A glutamate on one of the target's helices lies where two kinds of chemistry meet: it forms a salt bridge with an arginine of the binder while a binder leucine and isoleucine rest against it. The target is a bacterial DUF2281 domain-containing protein, and the binder is a nanobody, numbered sequentially along its chain. All structures and outcomes here are computed rather than measured, so real binding may differ.

Target sequence: MTNFHHGKITLEVPDELSEQLLRIGDRLPDLLALSLQQPLLPTKIYHDILDFLTSKPTPEQIIAFRPTAQMQERLNTLLIKSETGELTGTEKQELDEYERIEHLIIMLKAGSLPYLER

Starting nanobody: QVQLVETGGGLVQPGGSLRLSCTASGFTFRTYPMNWVRQAPGKGLEWLSGIIRHTGKSSYADSVKGRFTISRDNAKNTLYLQMNSLQPDDTAVYFCARAEEPLDGANVDDLDYWGQGTQVTVSS

Co-folded model of the target and the binder:
Amino acid sequence: MTNFHHGKITLEVPDELSEQLLRIGDRLPDLLALSLQQPLLPTKIYHDILDFLTSKPTPEQIIAFRPTAQMQERLNTLLIKSETGELTGTEKQELDEYERIEHLIIMLKAGSLPYLER
Amino acid sequence: QVQLVETGGGLVQPGGSLRLSCTASGFTFRTYPMNWVRQAPGKGLEWLSGIIRHTGKSSYADSVKGRFTISRDNAKNTLYLQMNSLQPDDTAVYFCARAEEPLDGANVDDLDYWGQGTQVTVSS
């Protein structure tokens, strides 16, 4: 049986990180899974995201987070190649990883919406 | 010319359902993340849901999770929002909006083109 297996782990983290993780809430397992499955993306991209998250961003800062211009430019290049049929197998894998990053960013921002100061 | 046109709004009783459509033209629809946003009278914009390009992965604001379903048909250049279990506080103008960059989403300030909106009214 390949599903419905659940594990529980307990980690001691600094108090500042604990508060940030509580804001992420139910989205934390998905974030961790994406961080662990990073063989196709440059380590720097995931380091930049982790650095941002550990900087104790407010909900407003999370909502305003935008990927770097380099990430946006690379993704635009891959999307153009996909439309013209010029995408290599490696580039297809890279595009799939960008889709996972896109989903992660949207989930992080959506999770911050209830906490925005109005 | 980028154009987004919403349809499917209307009057519905509490607990009812509606399906909104948004027809897109003037850009390569399948390569952009698409979003639904609403605005109740006199209130700010509330992001509801987003869907990434051709793979169809989606996310939802907590206020609509479990009740609303976003989907897209890239062959028809059409975005959908299925709204179930509607309540009076869902009354609003509903907008279809395109993300400015492929990795943008969930922040209404990052949405560059908007439809004119379709009114949804939930009232007994």
């Amino acid at each position: 049986m390949t599903n419905f297996h659940h594990g529980k782990i307990t980690l001691e983290v600094p108090d500042e990180l604990s508060e940030q993780l509580l804001r992420i809430g139910d989205r934390l397992p998905d974030l961790l899974a994406l961080s662990l499955q990073q063989p196709l993306l440059p380590t720097k991209i995931y380091h930049d995201i982790l650095d941002f998250l550990t900087s104790k961003p407010t909900p407003e800062q999370i909502i305003a987070f935008r990927p770097t211009a380099q990430m946006q430019e690379r993704l635009n290049t891959l999307l153009i190649k996909s439309e013209t049929g010029e995408l290599t197998g490696t580039e297809k894998q890279e595009l799939d990883e960008y889709e996972r990053i896109e989903h992660l960013i949207i989930m992080l921002k959506a999770g911050s919406l209830p906490y925005l100061e109005r | 010319q980028v154009q987004l046109v919403e349809t499917g709004g209307g009057l519905v009783q509490p607990g009812g359902s509606l399906r909104l459509s948004c027809t897109a033209s003037g850009f390569t629809f399948r390569t952009y993340p698409m979003n639904w946003v609403r605005q109740a009278p006199g209130k700010g914009l509330e992001w509801l849901s987003g869907i990434i390009r051709h793979t169809g992965k989606s996310s939802y604001a907590d206020s609509v999770k479990g009740r609303f379903t976003i989907s897209r048909d890239n062959a028809k250049n059409t975005l959908y929002l299925q709204m179930n279990s509607l309540q009076p506080d869902d009354t609003a103008v509903y907008f279809c909006a395109r993300a400015e960059e492929p990795l943008d989403g969930a922040n209404v300030d990052d949405l560059d083109y908007w439809g004119q909106g379709t009114q949804v009214t939930v009232s007994s």

Each trial mutates the template, meaning the best design so far, and is compared with it. Mutations always belong to the binder.

In trial 1, the predicted affinity conferred by D104G roughly equals that of the template. In CDR3, D104 forms a salt bridge with target R66 and a hydrogen bond with target Q72, and glycine gives up both. Binder E101 picks up a salt bridge to R66, which may compensate. The template keeps D104.

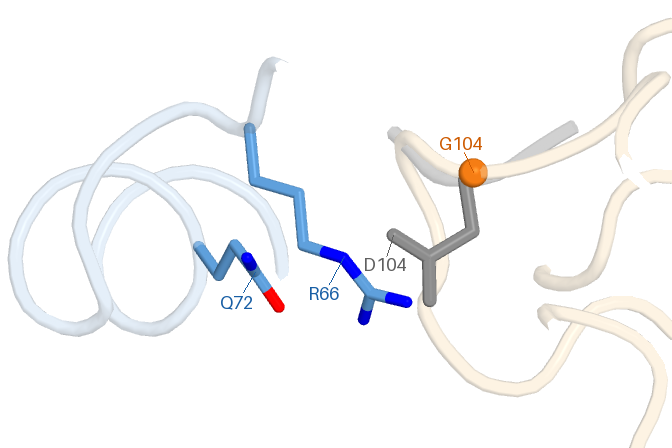
D104G beside target R66 and Q72, with the old side chain in gray, the new residue in orange and the target's residues in blue. The close-ups each come from a single predicted structure, whose polar contacts are dashed; the description keeps to bonds found in a majority of the models.

In trial 2, the binder carrying R53Y and G105P shows a predicted loss of affinity. In CDR2, R53 lies against target L79 and pairs with target E99 and E102, while G105 in CDR3 only grazes the target. The variant cannot be placed reliably, so any reason is an inference: tyrosine lacks the positive charge, and proline may restrict the loop.

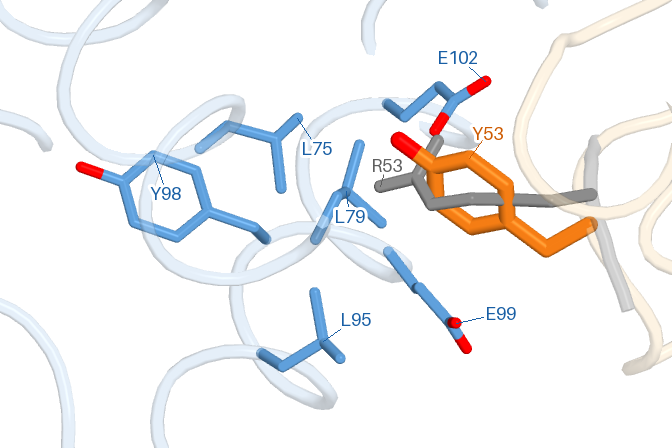
R53Y, laid onto the earlier design's pose, with target L79, E99 and E102 among its neighbors.

In trial 3, the sequence containing T31L and D110G is expected to bind more loosely. T31 in CDR1 touches target E83, and D110 in CDR3 forms a salt bridge with target K109. The new contacts are uncertain. Glycine cannot keep the salt bridge and leucine may suit an acidic neighbor poorly, so either could be responsible.

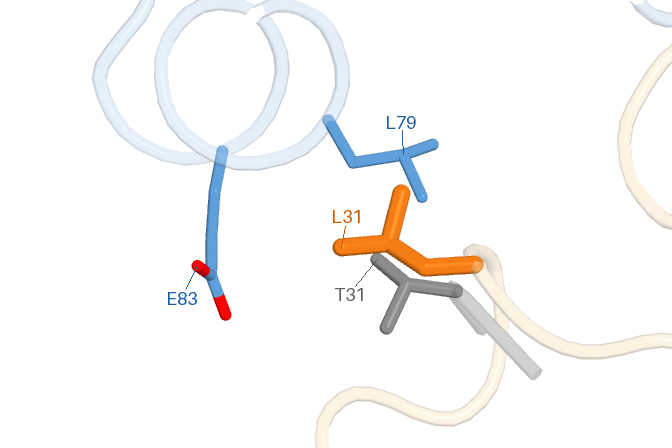
T31L with target L79 and E83.

In trial 4, the modelled affinity conferred by R53G trails that of the template. This time the arginine is removed alone. No dependable pose emerges, but glycine has no side chain to reach target L79, E99 or E102, which suggests that this acidic patch favors a long, positively charged partner.

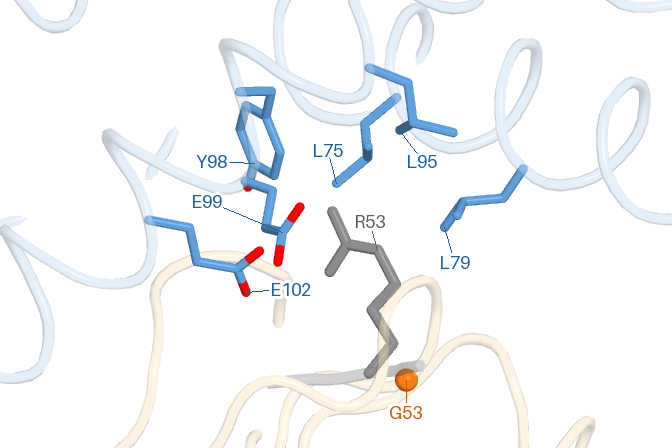
R53G amid target L75, L79, L95, Y98, E99 and E102.

In trial 5, the binder carrying S58T and L103V shows a computed loss of affinity. S58 in CDR2 makes a backbone hydrogen bond to target H103. Binder L103, in CDR3, nestles among target P67, M71, Q72, L75, Y98 and E102. The shorter valine may underfill this largely hydrophobic pocket, although the pose is unresolved and the threonine could also contribute.

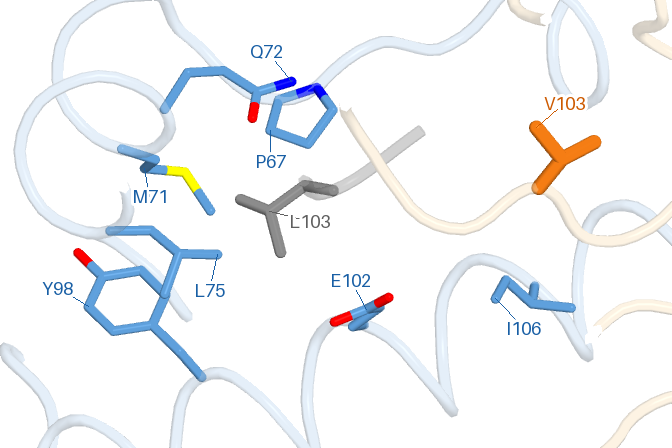
L103V, laid onto the earlier design's pose, with target residues including P67, M71, L75 and Y98.

In trial 6, the sequence containing P33Y and E100Y is predicted to bind less tightly. P33 in CDR1 just brushes target E102, and E100 in CDR3 pairs with target R66. The tyrosines add bulk and remove a charge, but without a trustworthy structure, crowding cannot be told apart from the loss of the salt bridge.

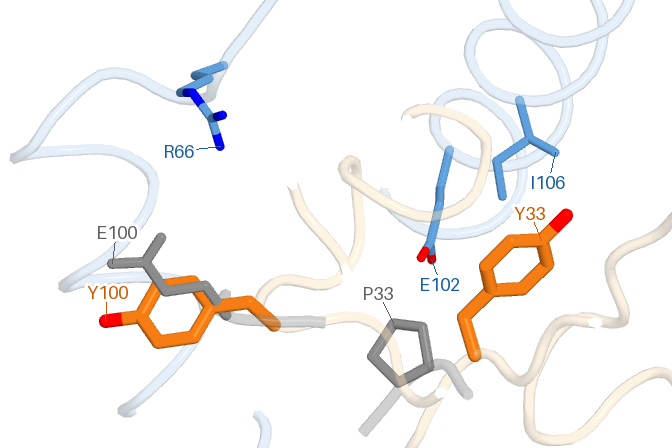
P33Y and E100Y with target R66, E102 and I106.

In trial 7, the expected affinity conferred by L103N and D110S falls below that of the template. Asparagine offers a polar amide to the pocket that held leucine, and serine lacks the charge that paired with target K109. Both are plausible costs, though the variant's placement is unclear. The starting nanobody remains the template.

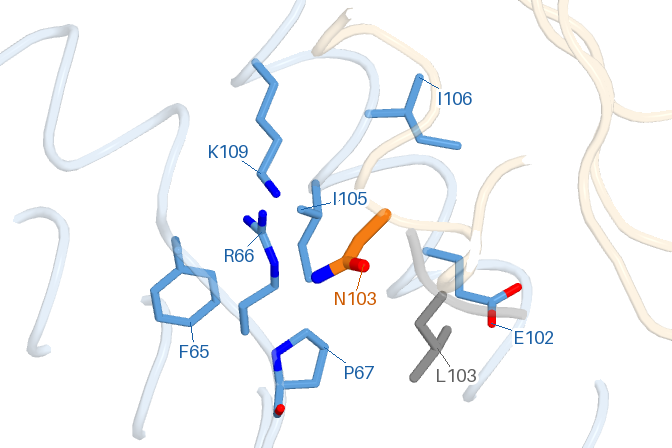
L103N with target residues including F65, P67, E102 and I105.

In trial 8, the binder carrying L103F shows a predicted gain in affinity. Phenylalanine keeps the leucine's contacts with target P67, L75 and E102, and trades M71, Q72 and Y98 for I101 and I105. Its backbone now hydrogen-bonds to target E102 and K109 in place of Q72. Elsewhere, binder H54 meets target L95, while a few contacts lapse, including the salt bridge from binder E100 to target R66. The larger aromatic side chain probably fills the pocket better, and L103F enters the template.

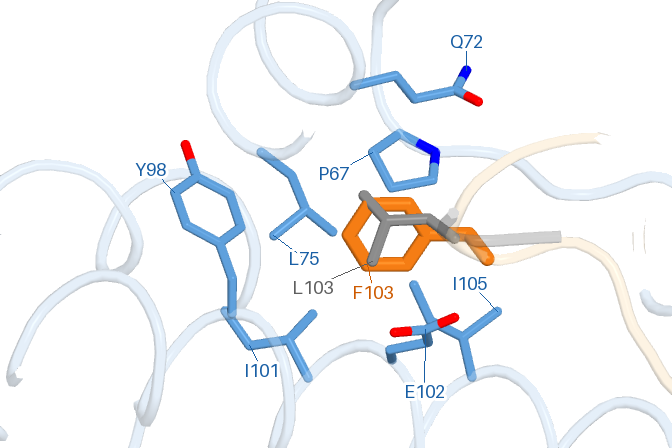
L103F among target P67, Q72, L75, Y98, I101, E102 and I105.

In trial 9, the sequence containing R53F and N107F is expected to bind far more loosely. Phenylalanine cannot reproduce the salt bridges from R53 to target E99 and E102, and in CDR3 another ring replaces the small amide resting on target I63. There is no reliable pose. The result fits the earlier replacements of R53, although N107F may share the blame.

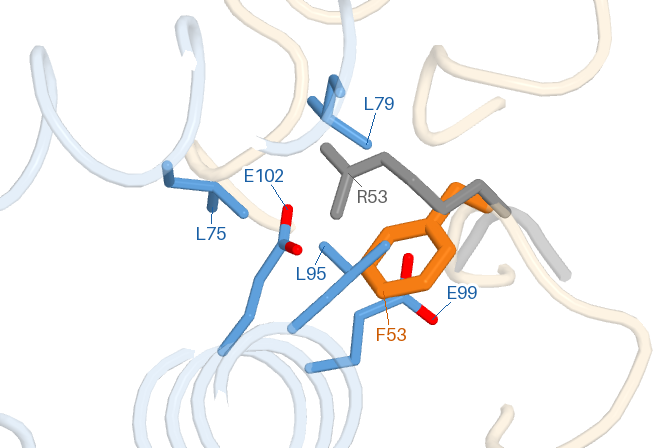
R53F, laid onto the earlier design's pose, with target L75, L79, L95, E99 and E102.

In trial 10, the computed affinity conferred by T31K trails that of the template. Lysine touches target E83, as threonine does, but forms no salt bridge, and binder F103 loses contact with target L75. The local contacts do not explain the decline. Note that placing opposite charges near each other does not guarantee that they pair.

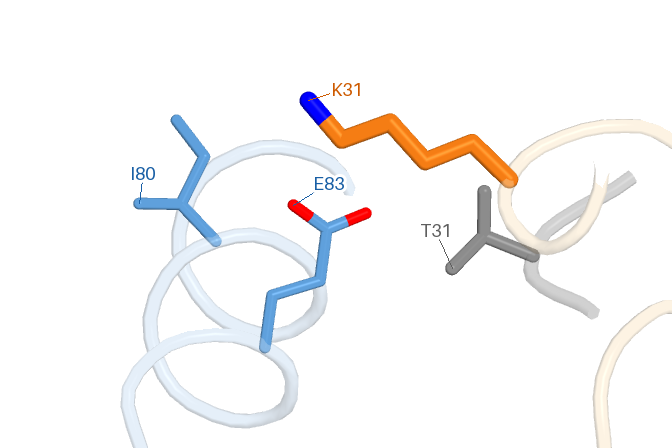
T31K with target I80 and E83.

In trial 11, the binder carrying P33S and F103P shows a large predicted loss of affinity. P33 hardly reaches the target, whereas F103 sits among target P67, L75, I101 and I105. Proline lacks both the aromatic ring and a backbone NH, making it the likelier cause, but the mutations come together and the new arrangement is uncertain.

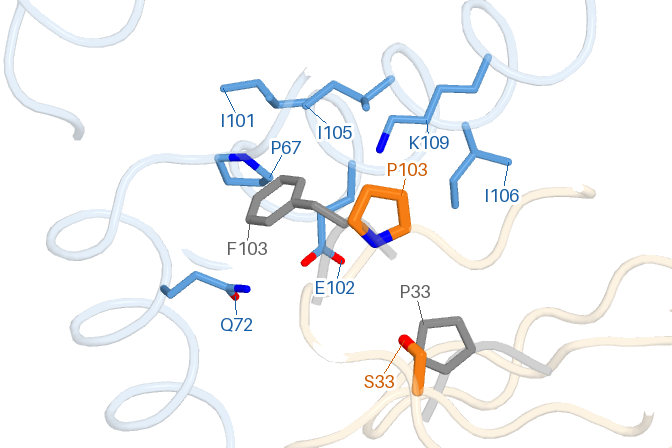
F103P and P33S with target residues including P67, I101, E102 and I105.

In trial 12, the sequence containing K57T and F103R is modelled as binding much more loosely. Threonine shortens the CDR2 side chain that lies against target H103, and arginine presents a charge to the hydrophobic pocket. Burying that charge would probably be costly, though no convincing pose is available to separate the two effects.

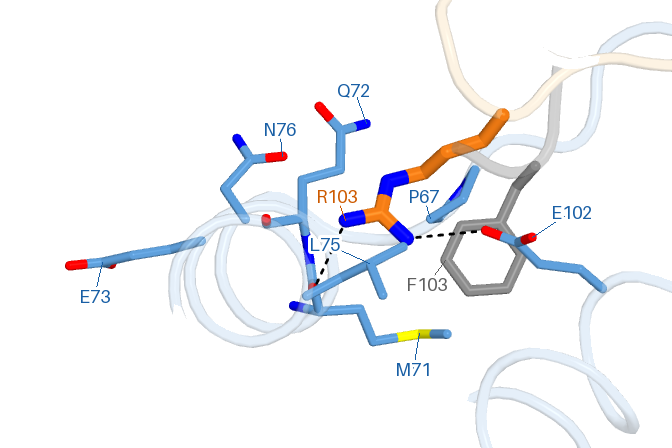
F103R with target residues including P67, M71, Q72 and L75.

In trial 13, the predicted affinity conferred by T31N and P33D far exceeds that of the template. Where threonine touched target E83, N31 rests on target L79 and hydrogen-bonds to its backbone, a role that suits an amide. Binder I52 also gains contact with target H103. Yet D33 puts a negative charge near target E102, and binder R53 loses its contact with L79 and its salt bridge to target E99. The contacts therefore explain so large a gain only in part, and neither mutation can be credited alone. Both join the template.

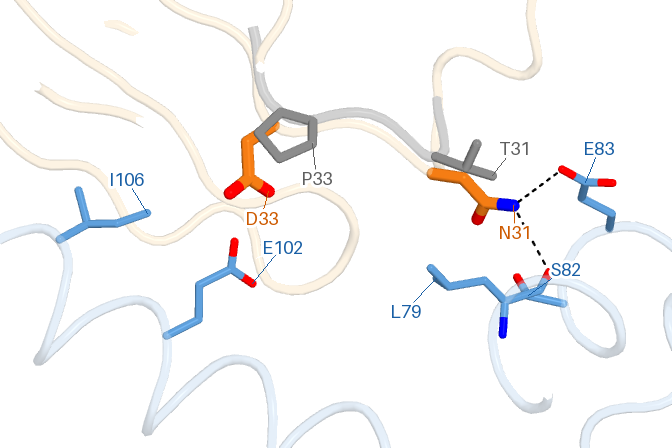
T31N and P33D with target L79, S82, E83, E102 and I106.

In trial 14, the binder carrying K57L shows essentially no change in computed affinity. Leucine keeps the contact with target H103 and adds target R100. Binder S59 gains a hydrogen bond to H103, and binder E101 a salt bridge to target R66. Extra contacts need not improve a prediction, and the template retains K57.

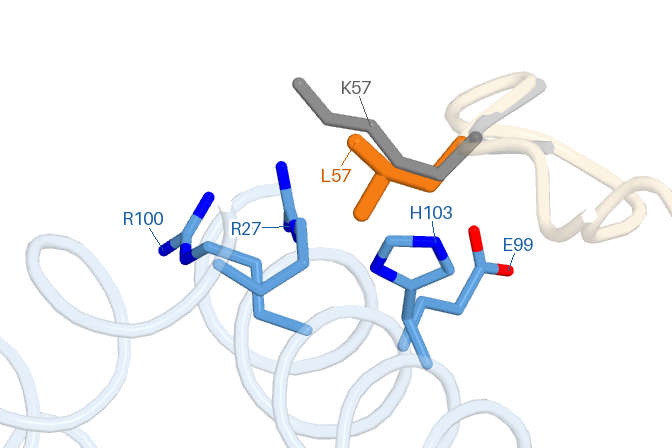
K57L with target R27, E99, R100 and H103.

In trial 15, the sequence containing R30N and S59V is predicted to bind more tightly. In CDR1, R30 hydrogen-bonds to the backbone of target S82 and E83, whereas N30 makes no lasting contact. In CDR2, S59 only skims the surface, whereas V59 settles against target I106 and M107. This hydrophobic packing is a plausible source of the gain, although S59V is not tested alone. Both mutations are carried forward.

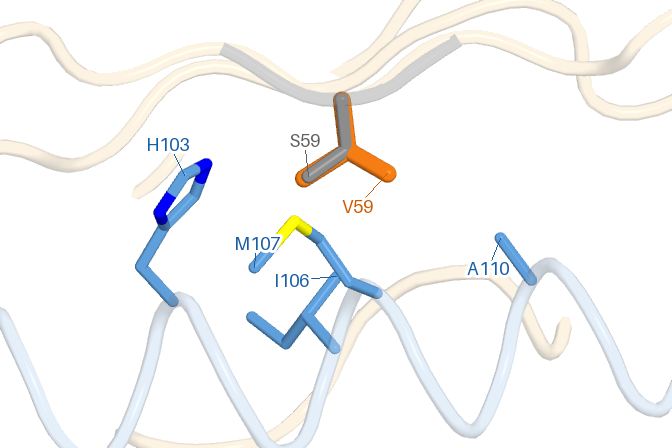
S59V with target H103, I106, M107 and A110.

The best design overall combines R30N, T31N, P33D, S59V and L103F. Its interface is modelled with confidence, and it is predicted to bind far better than the starting nanobody.

Final sequence: QVQLVETGGGLVQPGGSLRLSCTASGFTFNNYDMNWVRQAPGKGLEWLSGIIRHTGKSVYADSVKGRFTISRDNAKNTLYLQMNSLQPDDTAVYFCARAEEPFDGANVDDLDYWGQGTQVTVSS

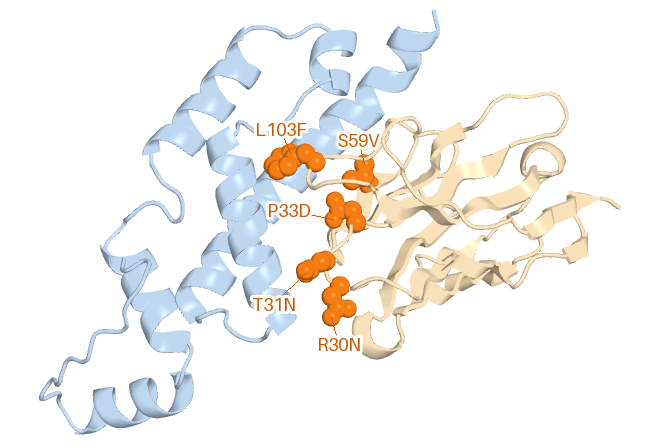
The whole final complex, with the target in pale blue, the binder in pale orange and the side chains that differ from the start as orange spheres.

For this target, the predictions favor a large hydrophobic side chain at binder position 103, where phenylalanine fits among target F65, P67, M71, L75, I101 and I105. They also favor arginine at 53, paired with target E102. Single mutations support both preferences. Evidence from pairs favors asparagine at 31, bonded to the backbone of target L79, together with aspartate at 33, and a small hydrophobic valine at 59, against target I106 and M107, together with asparagine at 30.

Acidic CDR3 residues meet target R66, although position 104 tolerates glycine in the starting design, and position 57 accepts lysine or leucine. The predictions argue against lysine at 31 and against removing the arginine at 53. Less certainly, since each comes with a second mutation, they disfavor losing the aspartate at 110 and placing a small, polar or charged residue at 103.